# Tuning a minibinder against a DUF305 protein

The starting design was a 68-residue minibinder that laid its fourth helix across the target, a DUF305 domain-containing protein from Ponticaulis sp.

Target sequence: MKTLIASTMLGMAMLASPAALADHHEEHAAKYSVKTSTIGDLLDNPETLAIFEKHLPEIVSHPQIDMGRMMTLGEAQSYEPGMISDEKLEAMDADLAALH

Starting binder: SREELKELIMEAKGFSEEEADEIIDEAMEMDPREFNPEEYLEELGMDPEDHPKIIKILFMAMLKKAAQ

Predicted structure:
């Protein structure tokens, strides 16, 4: 009868898995990362500073930004998640990973 | 968060909940672009090196407020 057609949906579950496996290189390659590089490190290098200013200019322009130099942006996000979005940090990490 | 900051302040110097609320309220009334969390803690009799989490929370709150 028609109930066997529902069983073919197994393919959808398998197809849904590729997104979870999409990017294995993150774990090995990044010299700079929003999770491992401090705000101070990102401010002190001209190339990373440009990326920082591109995505989060409101943070870089703060007169007291030097007080936050010891934190990573990932840690800063944990204190103010509404200010620093996951989307911005992901975009920053992509740009940072592209540096040589 | 404000709740975490209040708890940390109460633990650090034995401030009451009301005193901690007043401390936070006074900090939030200051100019966020000129506010210095380390100097503020020193005025309260607290060593900033002993309270790094309070410093970070206050700094991030001011950073957010300045960006608005």
């Amino acid at each position: 009868m028609k109930t066997l057609i529902a069983s073919t949906m197994l393919g959808m579950a398998m197809l849904a898995s590729p997104a979870a496996l999409a990017d294995h290189h993150e774990e090995h390659a990044a010299k700079y990362s929003v999770k491992t590089s401090t705000i101070g490190d990102l401010l002190d290098n001209p190339e990373t500073l440009a990326i920082f200013e591109k995505h989060l200019p409101e943070i870089v322009s703060h007169p007291q930004i030097d007080m936050g130099r010891m934190m990573t942006l990932g840690e800063a996000q944990s204190y103010e998640p509404g200010m620093i979005s996951d989307e911005k940090l992901e975009a920053m990490d992509a740009d940072l990973a592209a540096l040589h | 968060s404000r709740e975490e900051l209040k708890e940390l302040i109460m633990e650090a110097k034995g401030f009451s909940e009301e005193e901690a609320d007043e401390i936070i309220d006074e900090a939030m009334e200051m100019d966020p672009r000129e506010f210095n969390p380390e100097e503020y803690l020193e005025e309260l009799g607290m060593d900033p090196e002993d309270h790094p989490k309070i410093i970070k929370i206050l700094f991030m709150a001011m950073l957010k407020k300045a960006a608005q």

Along that helix, the binder's Phe59, Met60 and Leu63 met a methionine-rich surface, while Lys56 and Lys64 formed salt bridges with the target's Glu75 and Glu80. A preceding loop and the third helix lay against the target's Pro63, Gln64 and Met67. All structures and binding outcomes here are predictions, with no experimental measurements behind them.

Each trial mutated the best binder so far, called the parent sequence. Mutations always refer to the binder.

Trial 1. Given K56M/A66G, the variant was expected to fall far short of the parent sequence in binding. Lys56 had lain against the target's Met70, Met71 and Tyr79 while pairing with Glu75, and Ala66 had only grazed the target's His62. The variant had no reliable docked position. Methionine cannot form the salt bridge and glycine tends to loosen a helix, so either could have contributed.

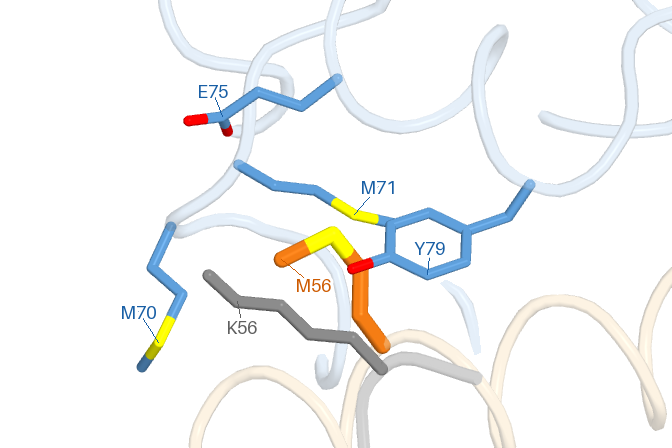
K56M beside the target's Met70, Met71, Glu75 and Tyr79, with the old side chain gray, the new one orange and target residues blue. The close-ups each come from a single predicted structure, whose polar contacts are dashed; the text counts only contacts that most of the models share.

Trial 2. The K56N/F59I change hurt predicted binding. Asn56 still reached the target's Met71 and Tyr79 but lost Met70 and the Glu75 salt bridge. Phe59 had spread across the target's His62, Gln64, Ile65, Met67, Gly68 and Met71, whereas isoleucine retained only Gln64 and Met67. A new backbone hydrogen bond from the binder's Pro32 to the target's His62 apparently could not offset the lost contacts.

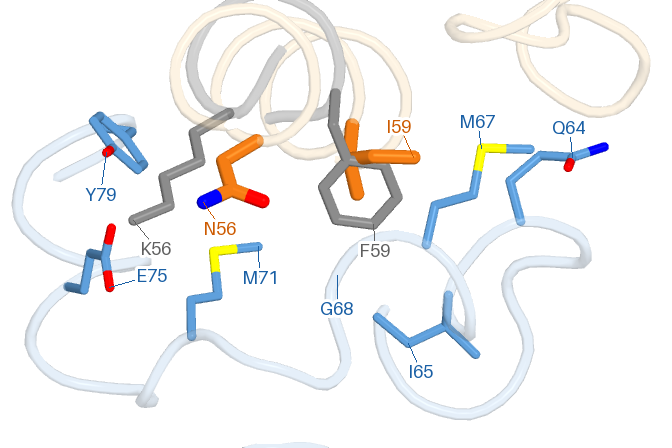
K56N/F59I with the target's Gln64, Met67, Met71, Glu75 and Tyr79.

Trial 3. For E34Y/L63E, the prediction was strongly unfavorable. Glu34, in a binder loop, had made a backbone hydrogen bond to the target's Gln64, and Leu63 had nestled against the target's Ile59, His62 and Met83. No dependable complex emerged. Placing a charge on that largely nonpolar patch was a plausible cause, though the tyrosine may also have disturbed the loop.

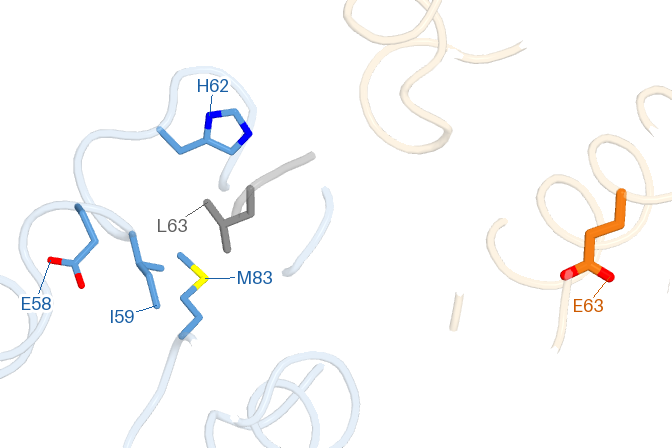
L63E, overlaid on the parent's pose, near the target's Glu58, Ile59, His62 and Met83.

Trial 4. The binder received L63H/A66M, and the predicted outcome was a steep decline. Histidine brought a polar ring to the patch Leu63 had covered, while methionine added bulk where Ala66 had skimmed the target's His62. The binder could not be placed with confidence, so crowding or mismatched polarity remained only possible explanations.

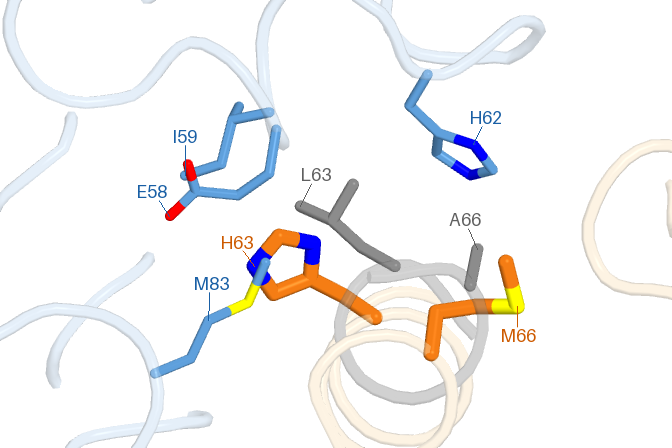
L63H/A66M, overlaid on the parent's pose, near the target's Ile59, His62 and Met83.

Trial 5. Predicted affinity following L63F/A67D turned out much lower, with the docking uncertain. Phenylalanine kept position 63 hydrophobic but may have been too large for the space by the target's Ile59 and Met83. Ala67 had rested on the target's Glu58, so aspartate there also risked charge repulsion.

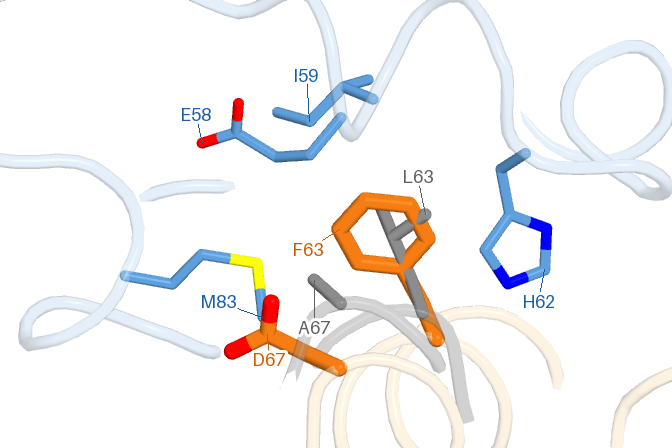
L63F/A67D with the target's Glu58, Ile59, His62 and Met83.

Trial 6. With F59R/K64E, the variant was expected to bind far less well than the parent sequence, and it found no convincing pose. Arginine put a charge in place of Phe59's broadly engaged ring. Lys64 had touched the target's Met83 and paired with Glu80, an attraction that glutamate would probably turn into repulsion.

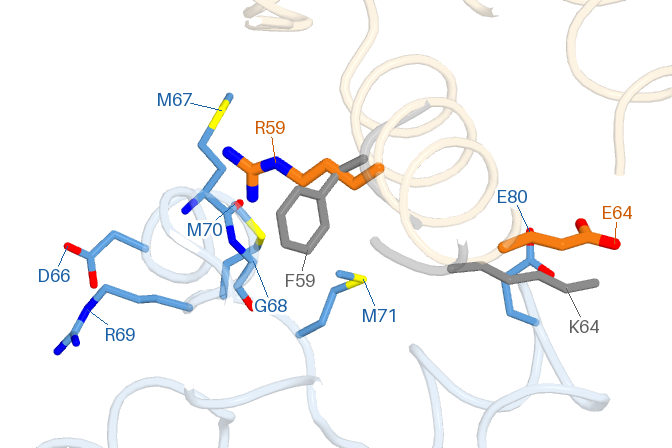
F59R/K64E, overlaid on the parent's pose, near the target's Met67, Gly68, Met71 and Glu80.

Trial 7. The E38K/L63V change helped predicted binding, and the variant became the parent sequence. Lys38, in the third helix, leaned on the target's Met67 as glutamate had, and Val63 kept leucine's partners, Ile59, His62 and Met83. The unchanged contacts did not explain the gain. Valine may have fitted more comfortably, or lysine may have suited this acidic target better.

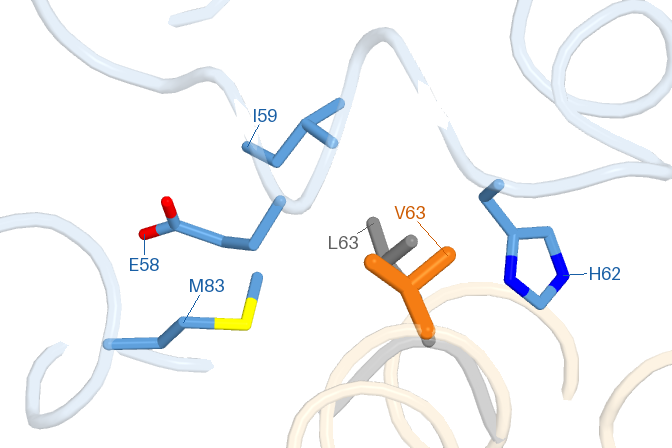
L63V with the target's Glu58, Ile59, His62 and Met83.

Trial 8. K56G/F59E was modelled as highly unfavorable, leaving no trustworthy complex. Glycine removed the side chain that had reached the target's Glu75 and Tyr79, and glutamate replaced the aromatic ring lying over Met67, Gly68 and Met71. Burying an acid there would probably be costly, although this pair alone could not apportion the loss.

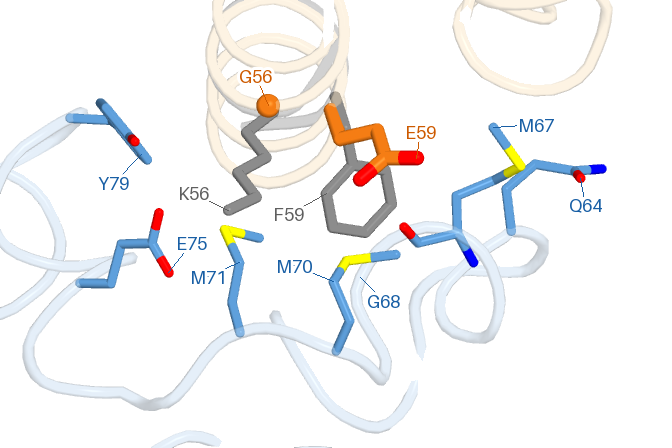
K56G/F59E, overlaid on the parent's pose, near the target's Met67, Met71, Glu75 and Tyr79.

Trial 9. The next change was F35W/I57F, and computed binding declined. In the binder's loop, Trp35 made a backbone hydrogen bond to the target's Gln64, which Phe35 had only brushed. Phe57 met the target's Tyr79 as isoleucine had. The binder's Pro32 gained its backbone bond to the target's His62, but Phe59 lost touch with that histidine, suggesting that the larger rings had shifted the fit.

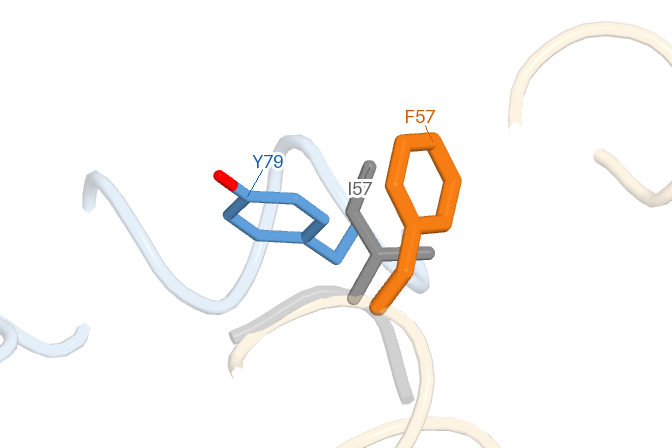
I57F beside the target's Tyr79.

Trial 10. Predicted affinity following F35L/K64T was essentially unchanged, so the parent sequence stayed. Leu35, like phenylalanine, scarcely met the target's Gln64. Thr64 gave up the target's Met83 and exchanged the Glu80 salt bridge for a hydrogen bond, while the binder's Pro32 again bonded to His62. A neutral polar partner for Glu80 seemed adequate in this combination.

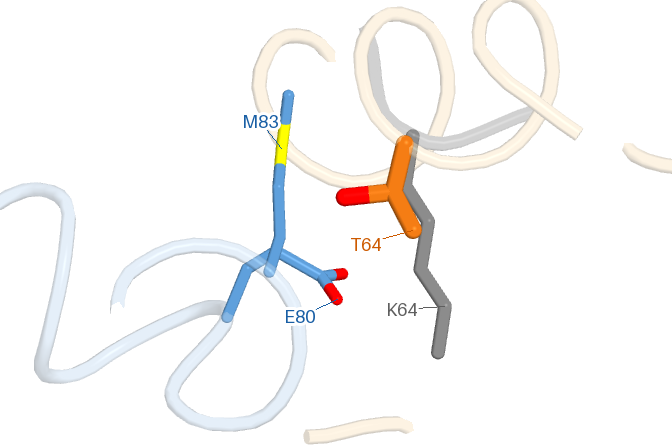
K64T with the target's Glu80 and Met83.

Trial 11. Given K56R/A61D, the variant was expected to trail the parent sequence by a wide margin. Although still positive, Arg56 lost the target's Met70 and the Glu75 salt bridge, keeping Met71 and Tyr79. Asp61 put a negative charge close to the target's Glu80, which alanine had hardly touched, and probably repelled it. The binder's Phe59 also left the target's His62, while Pro32 and Phe35 gained backbone hydrogen bonds to His62 and Gln64 respectively.

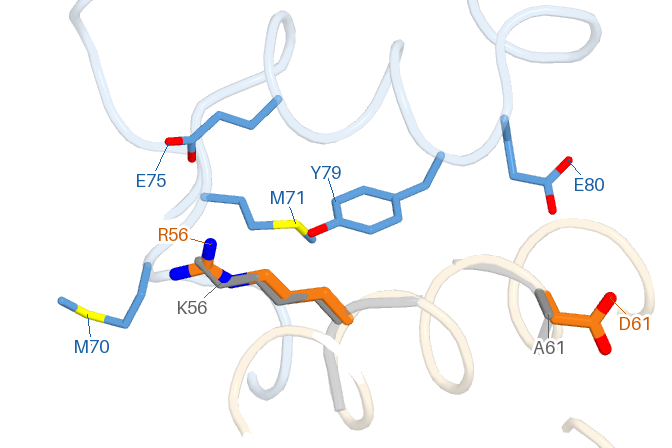
K56R/A61D with the target's Met70, Met71, Glu75, Tyr79 and Glu80.

Trial 12. The M46I/I55V change improved predicted binding and was carried forward. Loop position 46 had no lasting target contact with either side chain, and Val55, in the fourth helix, grazed the target's Met67 just as isoleucine had. The contacts offered no explanation, though the binder's internal packing may have changed.

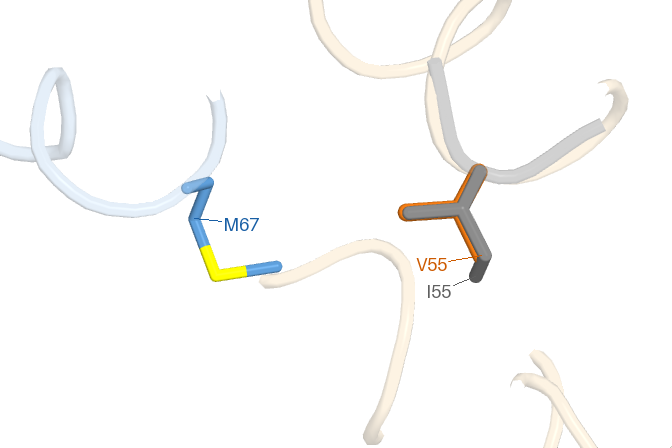
I55V near the target's Met67.

Trial 13. For E4L/E29G, the prediction was favorable, making this the new parent sequence. These positions, in the first and second helices, made no sustained target contact before or after. Removing two negative charges might have eased the approach to an acidic target, but no contact accounted for the gain.

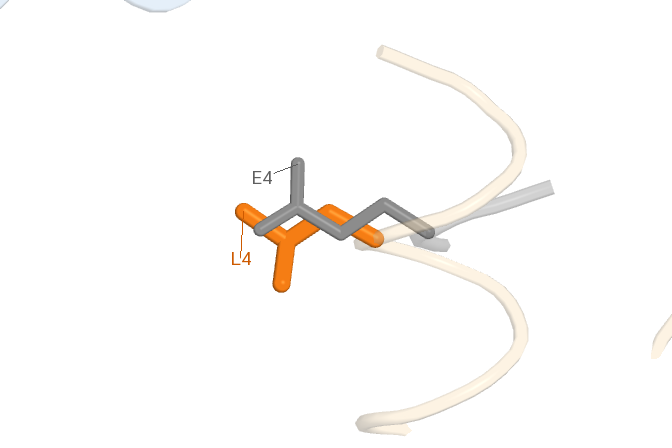
E4L, with no target residue close enough to be drawn.

Trial 14. The binder received K56G/L58F, with no appreciable change in predicted binding, and the parent sequence was kept. Gly56 lost the Glu75 salt bridge and only skimmed the target's Met71 and Tyr79, while position 58 stayed off the interface. The binder's Lys53 and Ala67 let go of the target's Tyr79 and Glu58, but Val55 settled onto Met67 and Pro32 bonded to His62. These gains may have compensated, and Lys56 appeared dispensable in this setting.

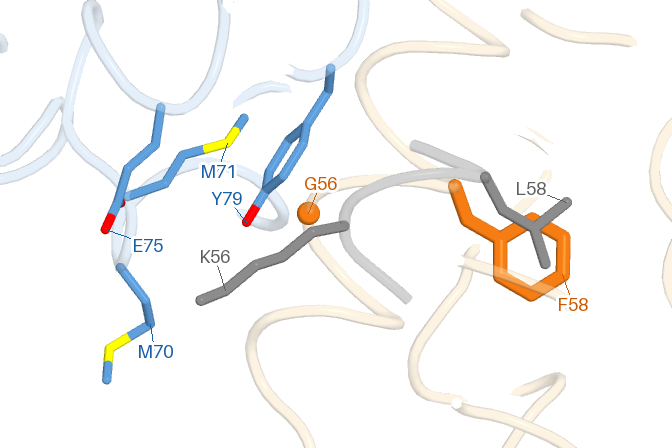
K56G/L58F with the target's Met70, Met71, Glu75 and Tyr79.

Trial 15. Computed affinity following H51N/L58F turned out about the same, and neither mutation was kept. Neither loop position 51 nor helix position 58 held a contact with the target, before or after. This second neutral result with Phe58 suggested that the position could accommodate a larger hydrophobic side chain.

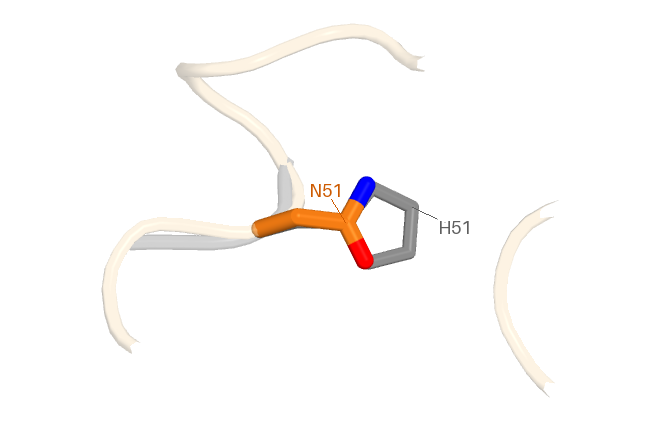
H51N, with no target residue near enough to be drawn.

Trial 16. With E34L/N36L, the variant was expected to bind much more weakly than the parent sequence, and its placement was unreliable. In the parent, Glu34 lightly touched the target's Gln64 and Asn36 rested on Met67. Leucine might seem a good partner for methionine, but replacing two polar loop residues may have upset the loop's shape.

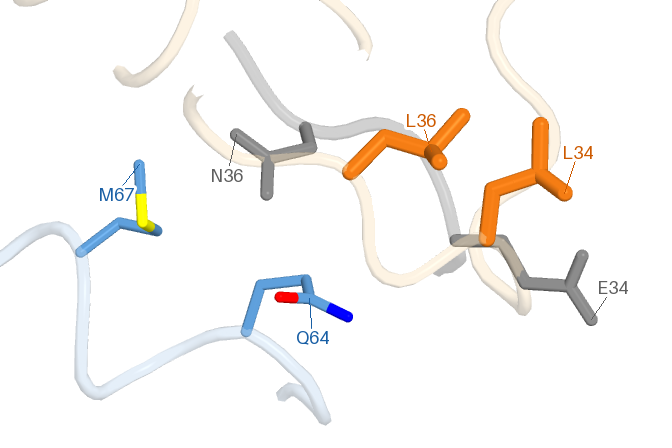
E34L/N36L, overlaid on the parent's pose, near the target's Gln64 and Met67.

Trial 17. The A61Q/K64R change was neutral for predicted binding and was not adopted. Arg64 reproduced lysine's contacts with the target's Glu80 and Met83, including the salt bridge. Gln61 remained at the fringe of Glu80. Its tolerance hinted that aspartate's charge had mattered more than added size in trial 11.

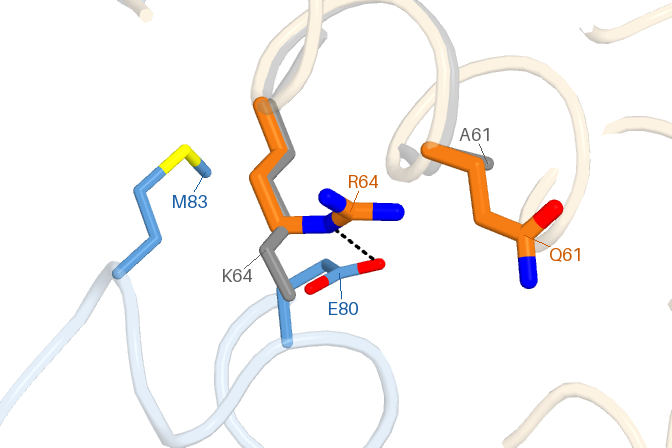
A61Q/K64R with the target's Glu80 and Met83.

Trial 18. K38E/V63L, which reversed trial 7, was predicted to be sharply unfavorable. Glu38 lost the hold that lysine had on the target's Met67. Leu63 touched the same residues as valine, but the binder's Phe59 slipped off the target's His62. This reinforced the value of Lys38 and Val63 together without separating their contributions.

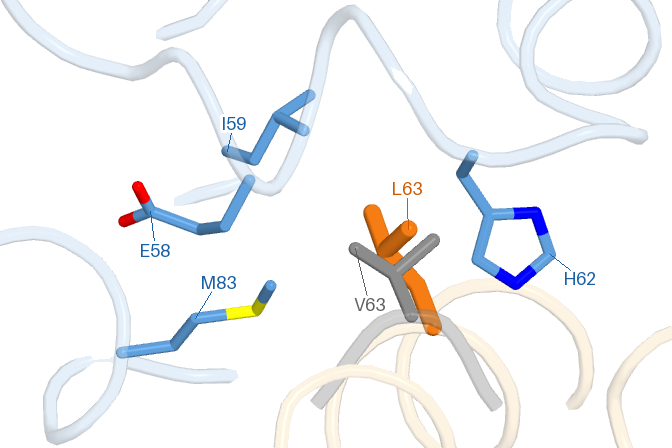
V63L with the target's Glu58, Ile59, His62 and Met83.

Trial 19. The change was R33Y/K56G, and the modelled outcome was a decline. Tyr33 lay on the target's Pro63 as arginine had. Gly56 brought the same contact losses and gains seen in trial 14, but the binder's Val63 also lost the target's Met83. Since K56G had been tolerated alongside L58F, either Tyr33 or the absence of Phe58 may have made the difference.

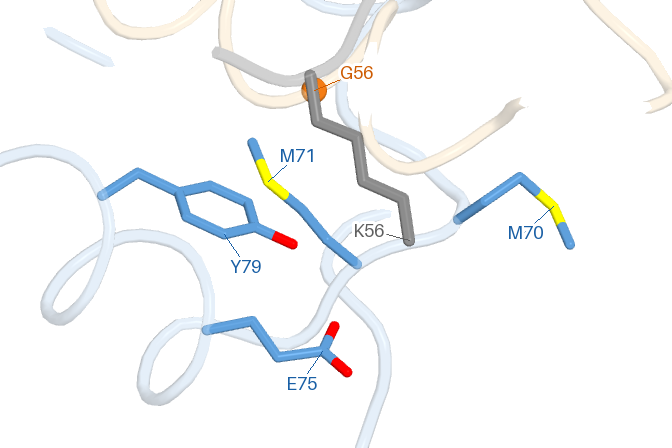
K56G with the target's Met70, Met71, Glu75 and Tyr79.

The best design overall came from trial 13 and carried E4L/E29G/E38K/M46I/I55V/L63V. It was predicted to bind far better than the start, with a confidently modelled interface.

Final binder: SRELLKELIMEAKGFSEEEADEIIDEAMGMDPREFNPKEYLEELGIDPEDHPKIVKILFMAMVKKAAQ

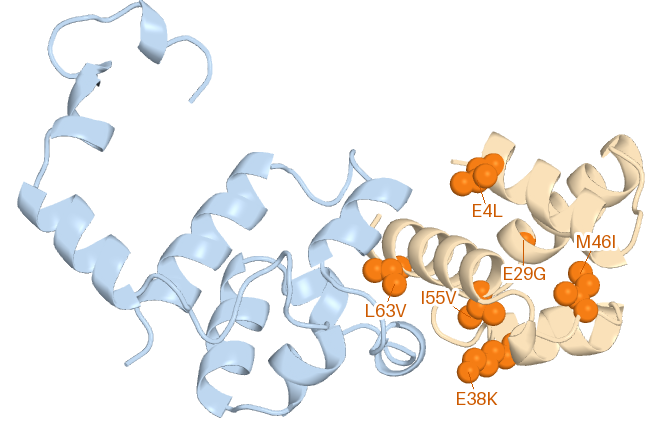
The final complex, with the target pale blue, the binder pale orange and side chains that differ from the start shown as orange spheres.

The predictions favored a binder helix with a hydrophobic center. That meant an aromatic Phe59 spanning the target's surface from His62 to Met71, and a compact Val63 against Ile59, His62 and Met83, best paired with Lys38 on the target's Met67. The binder's Met60, never varied, covered the target's Met71, Ala76, Tyr79 and Glu80, with Ile57 also against Tyr79.

At the edges, the predictions favored a positive or hydrogen-bonding side chain at position 64 for the target's Glu80. Lysine remained the safest choice at 56, facing Glu75, although glycine was tolerated in one pairing. Shedding binder acids away from the interface also accompanied a predicted gain.

Because every trial paired two mutations, the cautions are inferences. The predictions argued against charge at binder positions 59 and 63, rings at 63, acids at 61, 64 or 67 near the target's glutamates, and hydrophobic replacements for the polar loop residues Glu34 and Asn36.